# Fitting a nanobody to Spx, swap by swap

How can a binder grip a surface where charges, polar groups and greasy side chains lie side by side? Covering nonpolar atoms is generally favorable, but a polar group stripped of water needs a new partner. That is the problem posed by this site on the regulatory protein Spx from Rhodobacterales.

The target sequence: MKLYGLKTCDTCRKALTNLKNLGFDVEFVDIRADPLPQADLERFAEAFGDDLLNRRSTTWRGLSEDQRQMPPVQLVATYPAVMKRPVIERGDQLYLGWSSQVQARIT

The starting nanobody: QLQLVESGGGLVQAGGSMRLSCAASGSSGIYSEGWHRQAPGKQRELVAAILGSHADYDDSVKGRFTISRDNTKNTVYLQMNSLKVEDTAVYYCARFDYSGSYYTKYWGQGTQVTVSS

In silico complex, binder last:
């Protein structure tokens, strides 16, 4: 199981702790480290589309209208902070965020 | 075939300032530029990125570092102020050239920044 997020993200830390307490072997992947493999970003964009992007983020609000039309893969590669987090991978399944609905589907 | 050449690194006292430069040998299409850093024994991490006129920063450097670009010189800069010992790292220039739904990433050779107390 992989959890993609930021070290400073409270939701990411909460999700990581909860999943480990439930007995999952969870690898944390820091999205501000070396850019994620392009294939991973493509899988995320395919699964979530525009929902992958955090339109409430300061990063998003600073973009021009033309920049907001860029493919999500390119935006996240440039500005990792624009990606909603966490993204949780279990086998072939991807989950976005840590809502009660996500928690019920994973656990 | 794009080449990135960093310059401006060196030794500086804590509280001091330094400006890094990264000159690109060519340009085409849509692209972004950024600065990454790698401290000894740590993973390389994004410090600042710029696309067009929009810049974004890691929380650890906000308010202290400024990324900027001079299009006439095809050069991107990182102005670093109020430097801390924790900023000691090799700093790499990065560039992402976009094509279709994918990108190509280029790295410079790196320049050492050492902040002494």
């Amino acid at each position: 199981m992989k959890l993609y997020g930021l070290k400073t993200c409270d939701t990411c830390r909460k999700a990581l702790t909860n999943l480990k307490n439930l007995g999952f072997d969870v690898e944390f992947v820091d999205i501000r480290a070396d850019p994620l493999p392009q294939a991973d970003l493509e899988r995320f964009a395919e699964a979530f589309g525009d929902d992958l992007l955090n339109r409430r983020s300061t990063t998003w609000r600073g973009l021009s209208e033309d920049q907001r039309q860029m493919p999500p893969v390119q935006l996240v590669a440039t500005y990792p902070a624009v990606m909603k987090r966490p993204v949780i991978e279990r086998g072939d399944q991807l989950y976005l965020g840590w809502s009660s609905q996500v928690q019920a589907r994973i656990t | 075939q794009l080449q990135l050449v960093e310059s401006g690194g060196g030794l500086v006292q804590a509280g001091g300032s330094m400006r890094l430069s990264c000159a690109a040998s060519g340009s085409s299409g849509i692209y972004s530029e950024g600065w990454h850093r790698q401290a000894p024994g740590k993973q390389r991490e994004l410090v600042a990125a710029i696309l067009g006129s929009h810049a974004d920063y890691d929380d650890s450097v906000k308010g202290r570092f400024t990324i900027s670009r001079d299009n006439t010189k095809n050069t991107v800069y990182l102005q670093m102020n109020s430097l801390k010992v924790e900023d000691t790292a090799v700093y790499y220039c990065a560039r992402f050239d976009y094509s279709g739904s994918y990108y190509t990433k280029y790295w410079g050779q790196g320049t050492q920044v050492t902040v002494s107390s």

No experiment stands behind the structures or binding outcomes here; all are computed predictions. Residues are numbered sequentially along each chain, without an antibody numbering scheme.

In the starting model, the binder's CDR2 loop surrounds target Tyr79, CDR1 meets target Thr78, and CDR3 lies along the target helix bearing Gln74 and Ala77. The framework reaches the target loop from Arg32 to Pro35. Each round is compared with the baseline, the best design so far.

## Serine in place of Tyr102

What happens to binding with serine in place of Tyr102? It is predicted to improve.

This CDR3 tyrosine only grazes target Gln38, Glu42 and Gln74. Serine hydrogen-bonds to Gln38 and makes a backbone hydrogen bond with Gln74, suggesting that a small polar residue fits more comfortably. Elsewhere, binder Lys105 gains a salt bridge with target Asp34, while binder Tyr103 loses its hydrogen bonds. The swap joins the baseline.

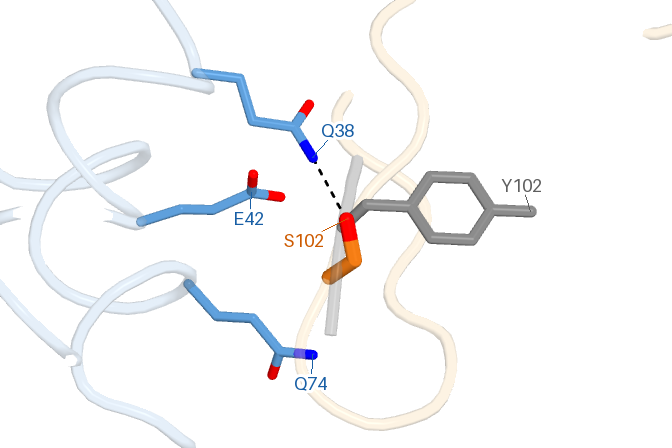
Serine (orange) in place of Tyr102 (gray), with target Gln38, Glu42 and Gln74 in blue. Here and below, any dashes link polar atoms that lie close in one sampled model; the text goes by what most predictions agree on, which may be fewer bonds.

## Aspartate in place of Ser102

Which way does binding move with aspartate in place of Ser102? Downward, in the prediction.

Aspartate keeps serine's hydrogen bonds but brings a negative charge close to target Glu42. Repulsion is the likely cost, despite a new salt bridge between binder Glu45 and target Arg32. Serine stays.

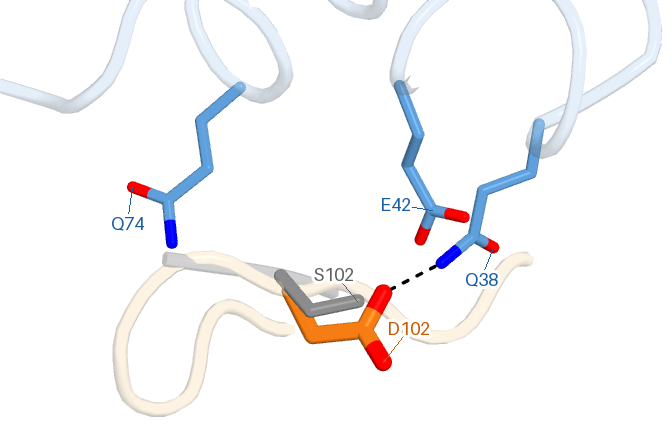
Aspartate in place of Ser102, near target Gln38, Glu42 and Gln74.

## Asparagine in place of Ile50

Is the interaction reinforced by asparagine in place of Ile50? No, it is predicted to be severely undermined.

This CDR2 isoleucine merely brushes target Tyr79, yet the variant cannot be placed reliably on the target. The contacts do not explain this; perhaps the hydrophobic side chain supports the binder's own fold. Isoleucine is kept.

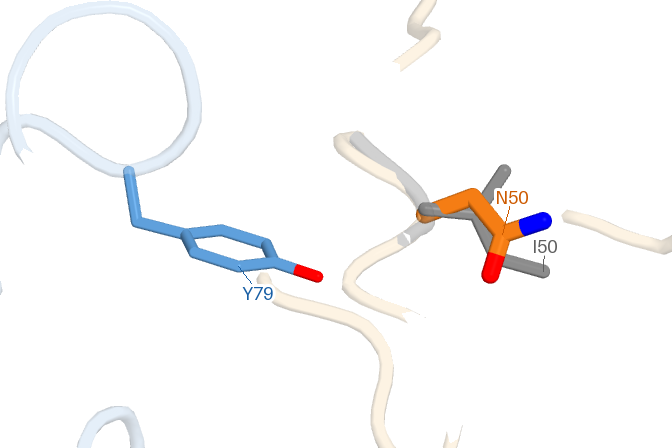
Asparagine in place of Ile50, laid onto the baseline pose beside target Tyr79.

## Serine in place of His54

In which direction does serine in place of His54 shift affinity? Predicted affinity drops steeply.

In CDR2, histidine hydrogen-bonds to the backbone of target Thr59 and nestles against Thr59, Gly62, Leu63 and Tyr79. The variant yields no dependable complex. Serine can form hydrogen bonds too, but probably lacks the reach and surface to fill this niche, so histidine remains.

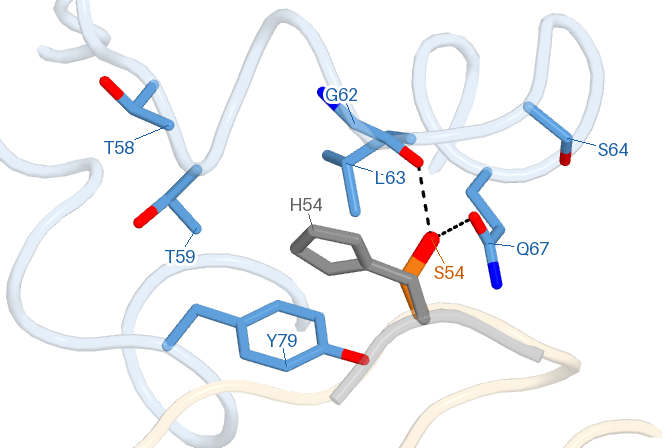
Serine in place of His54, among target Thr59, Gly62, Leu63 and Tyr79.

## Valine in place of Tyr103

Does valine in place of Tyr103 make the nanobody bind better? No, it is modelled to bind worse.

The CDR3 tyrosine covers target Gln38, Val73 and Ala77. Valine keeps Ala77 and picks up Gln74 but loses the others, and hydrogen bonds from binder Ser32 to target Thr78 and binder Ser102 to target Gln38 disappear. A short branched chain seems unable to span the patch. The swap is dropped.

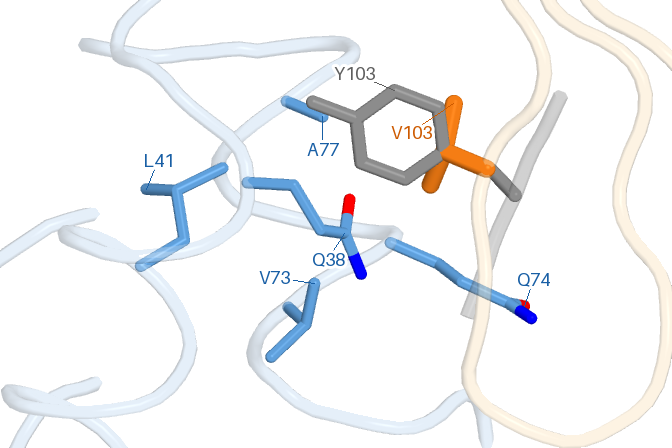
Valine in place of Tyr103, with target Gln38, Val73, Gln74 and Ala77.

## Alanines in place of His54 and Asp56, tryptophan in place of Phe96

Should we expect a boost from alanines in place of His54 and Asp56, plus tryptophan in place of Phe96? No, expect a large decline.

The alanines remove CDR2 side chains that hydrogen-bond to target Thr59 and lean on Tyr79, while tryptophan enlarges a CDR3 residue touching target Ala77. No trustworthy arrangement emerges. Losing histidine could suffice, given the serine result there, but the swaps cannot be separated. None is kept.

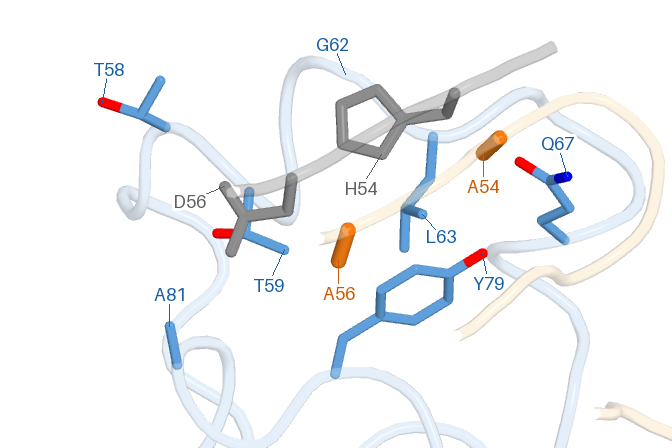
Alanines in place of His54 and Asp56, near target Thr59, Leu63 and Tyr79.

## Alanine in place of Gly100

What happens if we put alanine in place of Gly100? Predicted binding becomes much weaker.

This CDR3 glycine makes a backbone hydrogen bond with target Gln74, and adding just a methyl group leaves the docking uncertain. Glycine permits backbone angles that strain other residues, and the loop may need that freedom. The baseline stands.

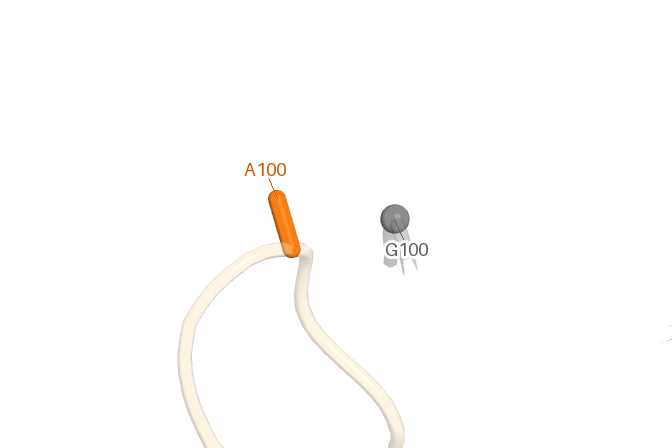
Alanine in place of Gly100, with no target residue close enough to draw.

## Glycine in place of Ser99

Which way does binding go with glycine in place of Ser99? It is computed to deteriorate.

Either residue only skims target Gln74, although binder His54 loses its packing against target Thr59. The local contacts offer little explanation; extra flexibility in CDR3 may be the cost. Serine is retained.

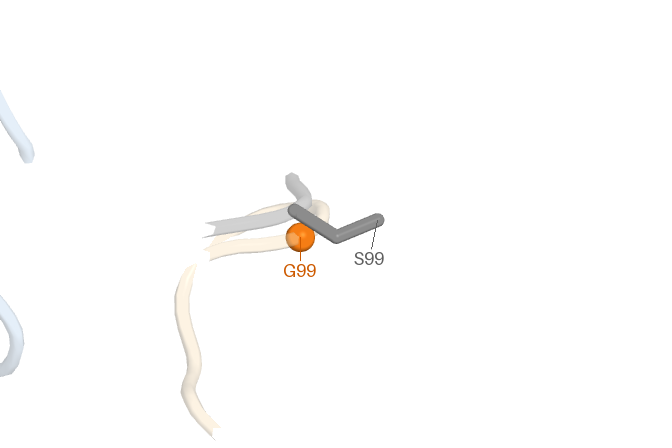
Glycine in place of Ser99, with no target residue near enough to show.

## Serine in place of Leu51, valine in place of Gly100, histidine in place of Ser102

Is the interaction strengthened by serine in place of Leu51, valine in place of Gly100 and histidine in place of Ser102? No, the prediction is far worse.

Leucine in CDR2 rests against target Gln67, Met70 and Tyr79, and serine offers much less nonpolar surface. The other swaps add bulk where CDR3 forms backbone hydrogen bonds with target Gln74. Without a credible complex or separate tests, any could be responsible, and all are discarded.

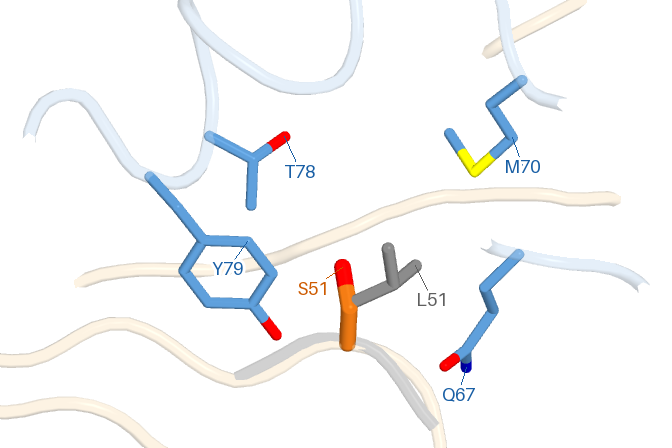
Serine in place of Leu51, overlaid on the baseline pose with target Gln67, Met70 and Tyr79.

## Tyrosine in place of Ser101

Where does tyrosine in place of Ser101 move affinity? In neither direction; predicted affinity is about the same.

Both residues touch target Pro71, and binder Tyr103 regains a backbone hydrogen bond with target Gln38. This CDR3 position apparently has room for a ring but little use for one. The baseline keeps serine.

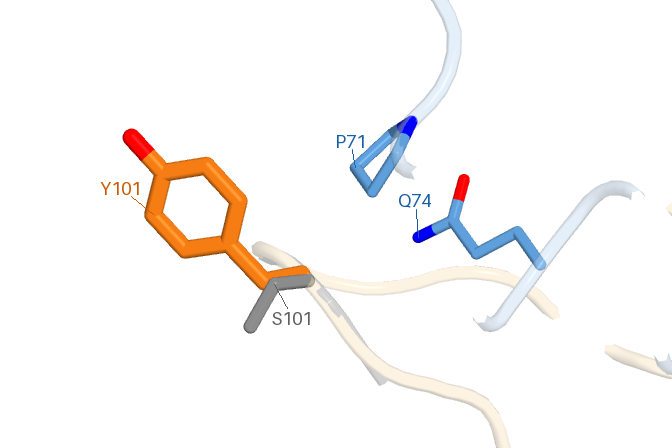
Tyrosine in place of Ser101, beside target Pro71 and Gln74.

## Aspartate in place of Tyr103

Does aspartate in place of Tyr103 improve binding? No, modelled binding is far worse.

The ring covering target Gln38, Val73 and Ala77 gives way to a short charged group, and no convincing fit is found. Valine and alanine on the target offer a carboxylate nothing in exchange for its water, which may explain the size of the loss. Tyrosine stays.

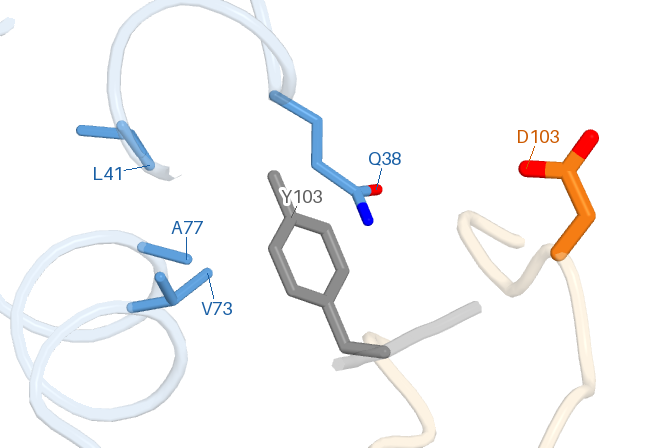
Aspartate in place of Tyr103, laid onto the baseline pose near target Gln38, Val73 and Ala77.

## Tyrosine in place of Asp56

Should tyrosine in place of Asp56 boost binding? No, expect a sharp decline.

Aspartate sits against target Thr59 and Tyr79, hydrogen-bonding to the threonine. With tyrosine, the binder's placement becomes unreliable. Crowding is plausible, though this round cannot distinguish added bulk from lost polar contacts. The swap is set aside.

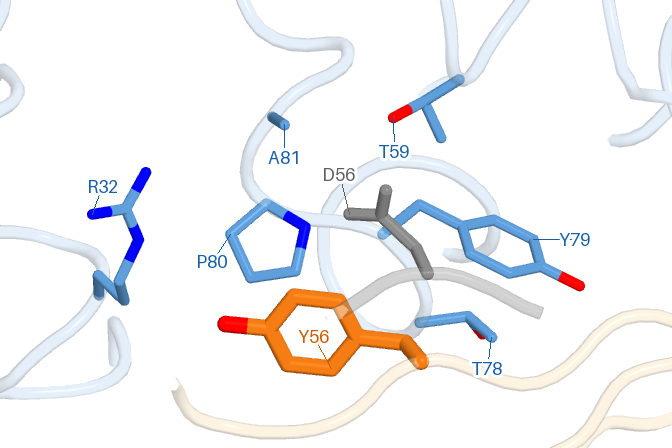
Tyrosine in place of Asp56, with target Arg32, Thr59 and Tyr79.

## Isoleucine in place of Tyr98

What becomes of binding with isoleucine in place of Tyr98? It is predicted to weaken greatly.

This CDR3 tyrosine lies across target Met70 and Gln74 and hydrogen-bonds to Thr78. The variant has no well-defined position on the target. Isoleucine lacks both the flat ring and the hydroxyl, so being hydrophobic seems insufficient here. The baseline is unchanged.

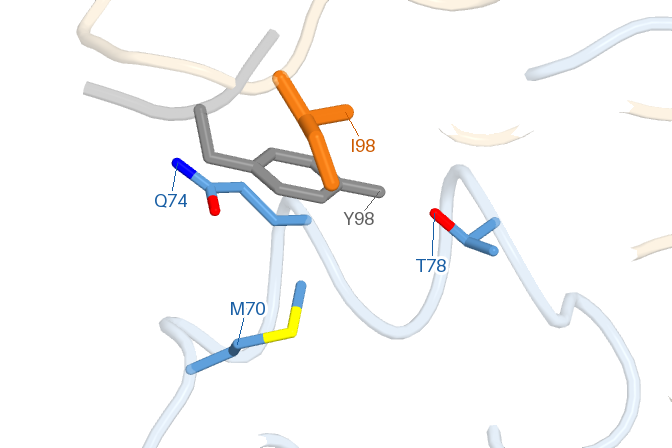
Isoleucine in place of Tyr98, near target Met70, Gln74 and Thr78.

## Methionine in place of Asp56

Which direction does binding take with methionine in place of Asp56? Far downward, according to the prediction.

Methionine is more flexible than tyrosine, yet it too gives no reliable complex. Both are larger than aspartate, which supports the idea that room beside target Thr59 and Tyr79 is limited. Methionine is not adopted.

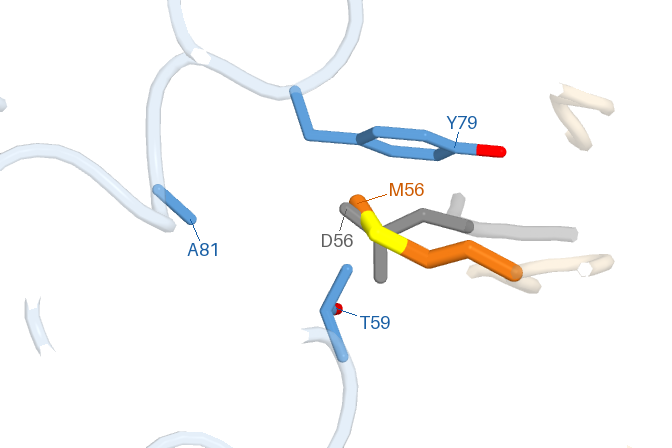
Methionine in place of Asp56, beside target Thr59, Tyr79 and Ala81.

## Leucine in place of Lys105

Is leucine in place of Lys105 likely to reinforce the interaction? Yes, binding is predicted to strengthen.

This CDR3 position trades a salt bridge with target Asp34 for contact with Pro35. Binder Phe96 and Trp107 also settle against that proline, although binder Arg44 loses its backbone hydrogen bond to target Asp34 and binder Ser102 its bond to target Gln38. A nonpolar cluster may be worth more here than polar links that compete with water. Leucine enters the baseline.

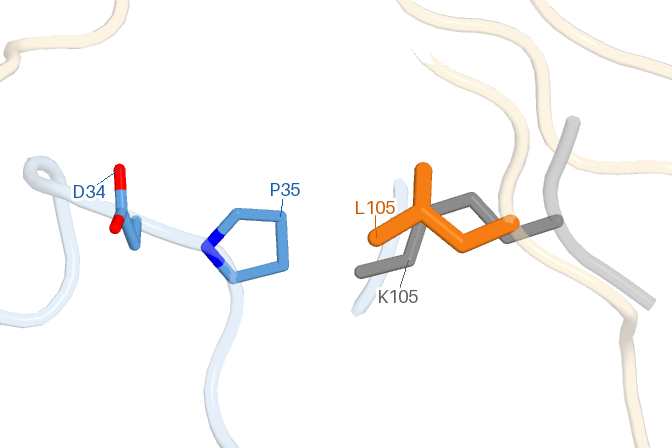
Leucine in place of Lys105, with target Asp34 and Pro35.

## Aspartates in place of Ser32 and Gly100, arginine in place of Asp56

How does affinity shift with aspartates in place of binder Ser32 and Gly100, plus arginine in place of Asp56? It is expected to fall a long way.

In this baseline, binder Ser32 hydrogen-bonds to target Thr78, and binder Asp56 forms a salt bridge with target Arg32. The new arginine could bring both crowding and repulsion, while CDR3 again loses its glycine. The complex is too uncertain to apportion blame, and no swap carries forward.

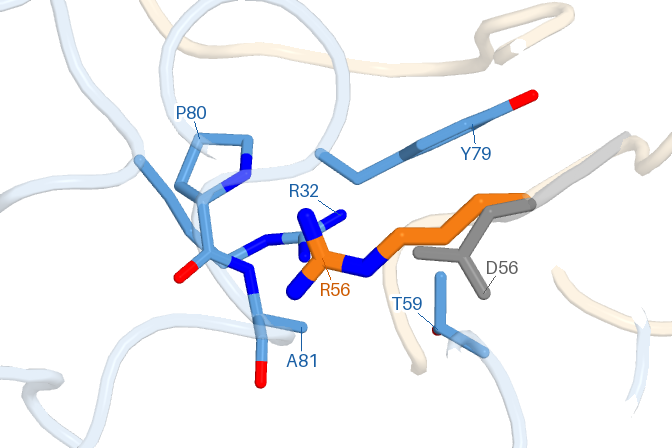
Arginine in place of Asp56, overlaid on the baseline pose with target Arg32, Thr59 and Tyr79.

## Arginine in place of Gly52, glycine in place of His54, phenylalanine in place of Tyr103

Do arginine in place of Gly52, glycine in place of His54 and phenylalanine in place of Tyr103 help? No, computed binding is much worse.

Arginine adds bulk where glycine grazes target Gln67, and the histidine ring beside target Leu63 and Tyr79 vanishes. Phenylalanine could in principle still cover target Val73 and Ala77, but no dependable structure shows this. Histidine's loss is a reasonable suspect, though unproven. The baseline holds.

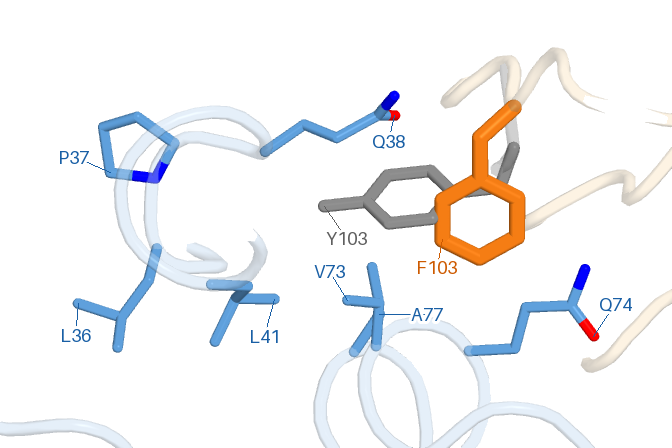
Phenylalanine in place of Tyr103, laid onto the baseline pose near target Gln38, Leu41, Val73 and Ala77.

## Isoleucine in place of Asp58, aspartate in place of Ser102, arginine in place of Tyr103

Should we anticipate a gain from isoleucine in place of Asp58, aspartate in place of Ser102 and arginine in place of Tyr103? No, expect a heavy loss.

Isoleucine removes a CDR2 salt bridge with target Arg32, aspartate repeats an unfavorable swap, and arginine brings charge to the position facing target Leu41, Val73 and Ala77. Each could contribute, and the variant cannot be docked with confidence. All are left behind.

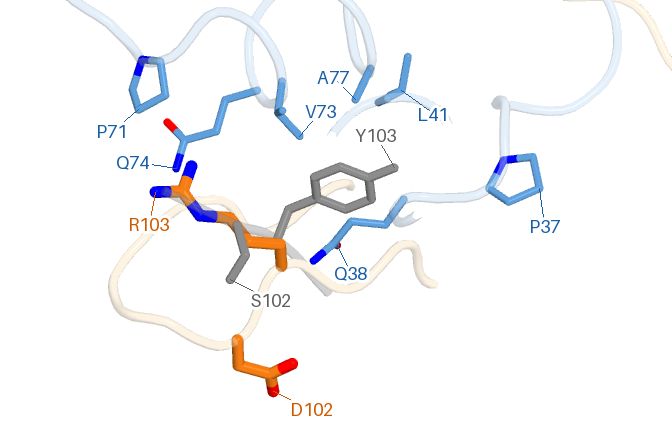
Arginine in place of Tyr103 and aspartate in place of Ser102, overlaid on the baseline pose with target Gln38, Val73 and Gln74.

## Alanine in place of Asp56, leucine in place of Phe96, phenylalanine in place of Tyr98

What happens with alanine in place of Asp56, leucine in place of Phe96 and phenylalanine in place of Tyr98? Predicted binding improves.

Alanine gives up the links to target Arg32 and Thr59 but still touches Tyr79. Leucine leaves target Pro35, keeps Ala77 and adds Thr78. Phenylalanine sheds tyrosine's hydrogen bonds while staying against target Met70 and Gln74.

Burying fewer polar groups may offset the lost bonds, though no single swap can take the credit. The result suggests that the earlier losses reflect excess size at binder position 56 and a missing ring at position 98. All three swaps are kept.

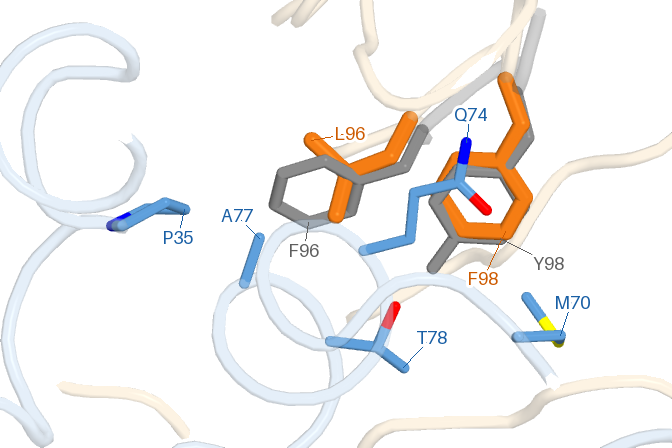
Phenylalanine in place of Tyr98 and leucine in place of Phe96, with target Pro35, Met70, Gln74, Ala77 and Thr78.

## The design and its interface

The best design overall carries Ala56, Leu96, Phe98, Ser102 and Leu105. It ranks far above the start in predicted binding, and its interface is modelled with confidence.

Its sequence: QLQLVESGGGLVQAGGSMRLSCAASGSSGIYSEGWHRQAPGKQRELVAAILGSHAAYDDSVKGRFTISRDNTKNTVYLQMNSLKVEDTAVYYCARLDFSGSSYTLYWGQGTQVTVSS

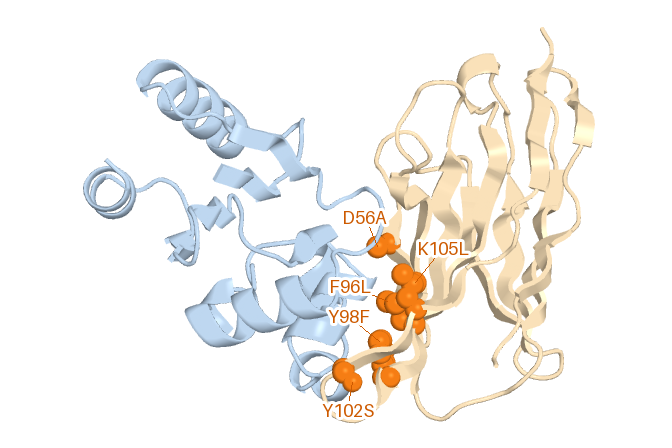
The whole final complex, with the target pale blue, the binder pale orange and side chains that differ from the start as orange spheres.

What does Spx want from a binder? Around target Tyr79, the predictions favor a CDR2 with hydrophobic Ile50 and Leu51, the ring of His54, and a small residue at position 56. In CDR3, they favor aromatic rings at position 98, against target Met70 and Gln74, and at 103, against target Gln38, Val73 and Ala77. Between those rings they prefer glycine at 100 and serines at 99 and 102, while 101 accepts serine or tyrosine.

Nonpolar binder residues at 96 and 105 cover target Ala77 and Pro35, respectively. Polar contacts complete the modelled interface: binder Ser32 with target Thr78, binder Glu45 and Asp58 with target Arg32, and binder Arg44 with target Asp34.

On the binder, the predictions argue against bulk at 56, any added side chain at 100, negative charge at 102 or 103, a polar replacement for Ile50, and removing the rings at 54, 98 or 103.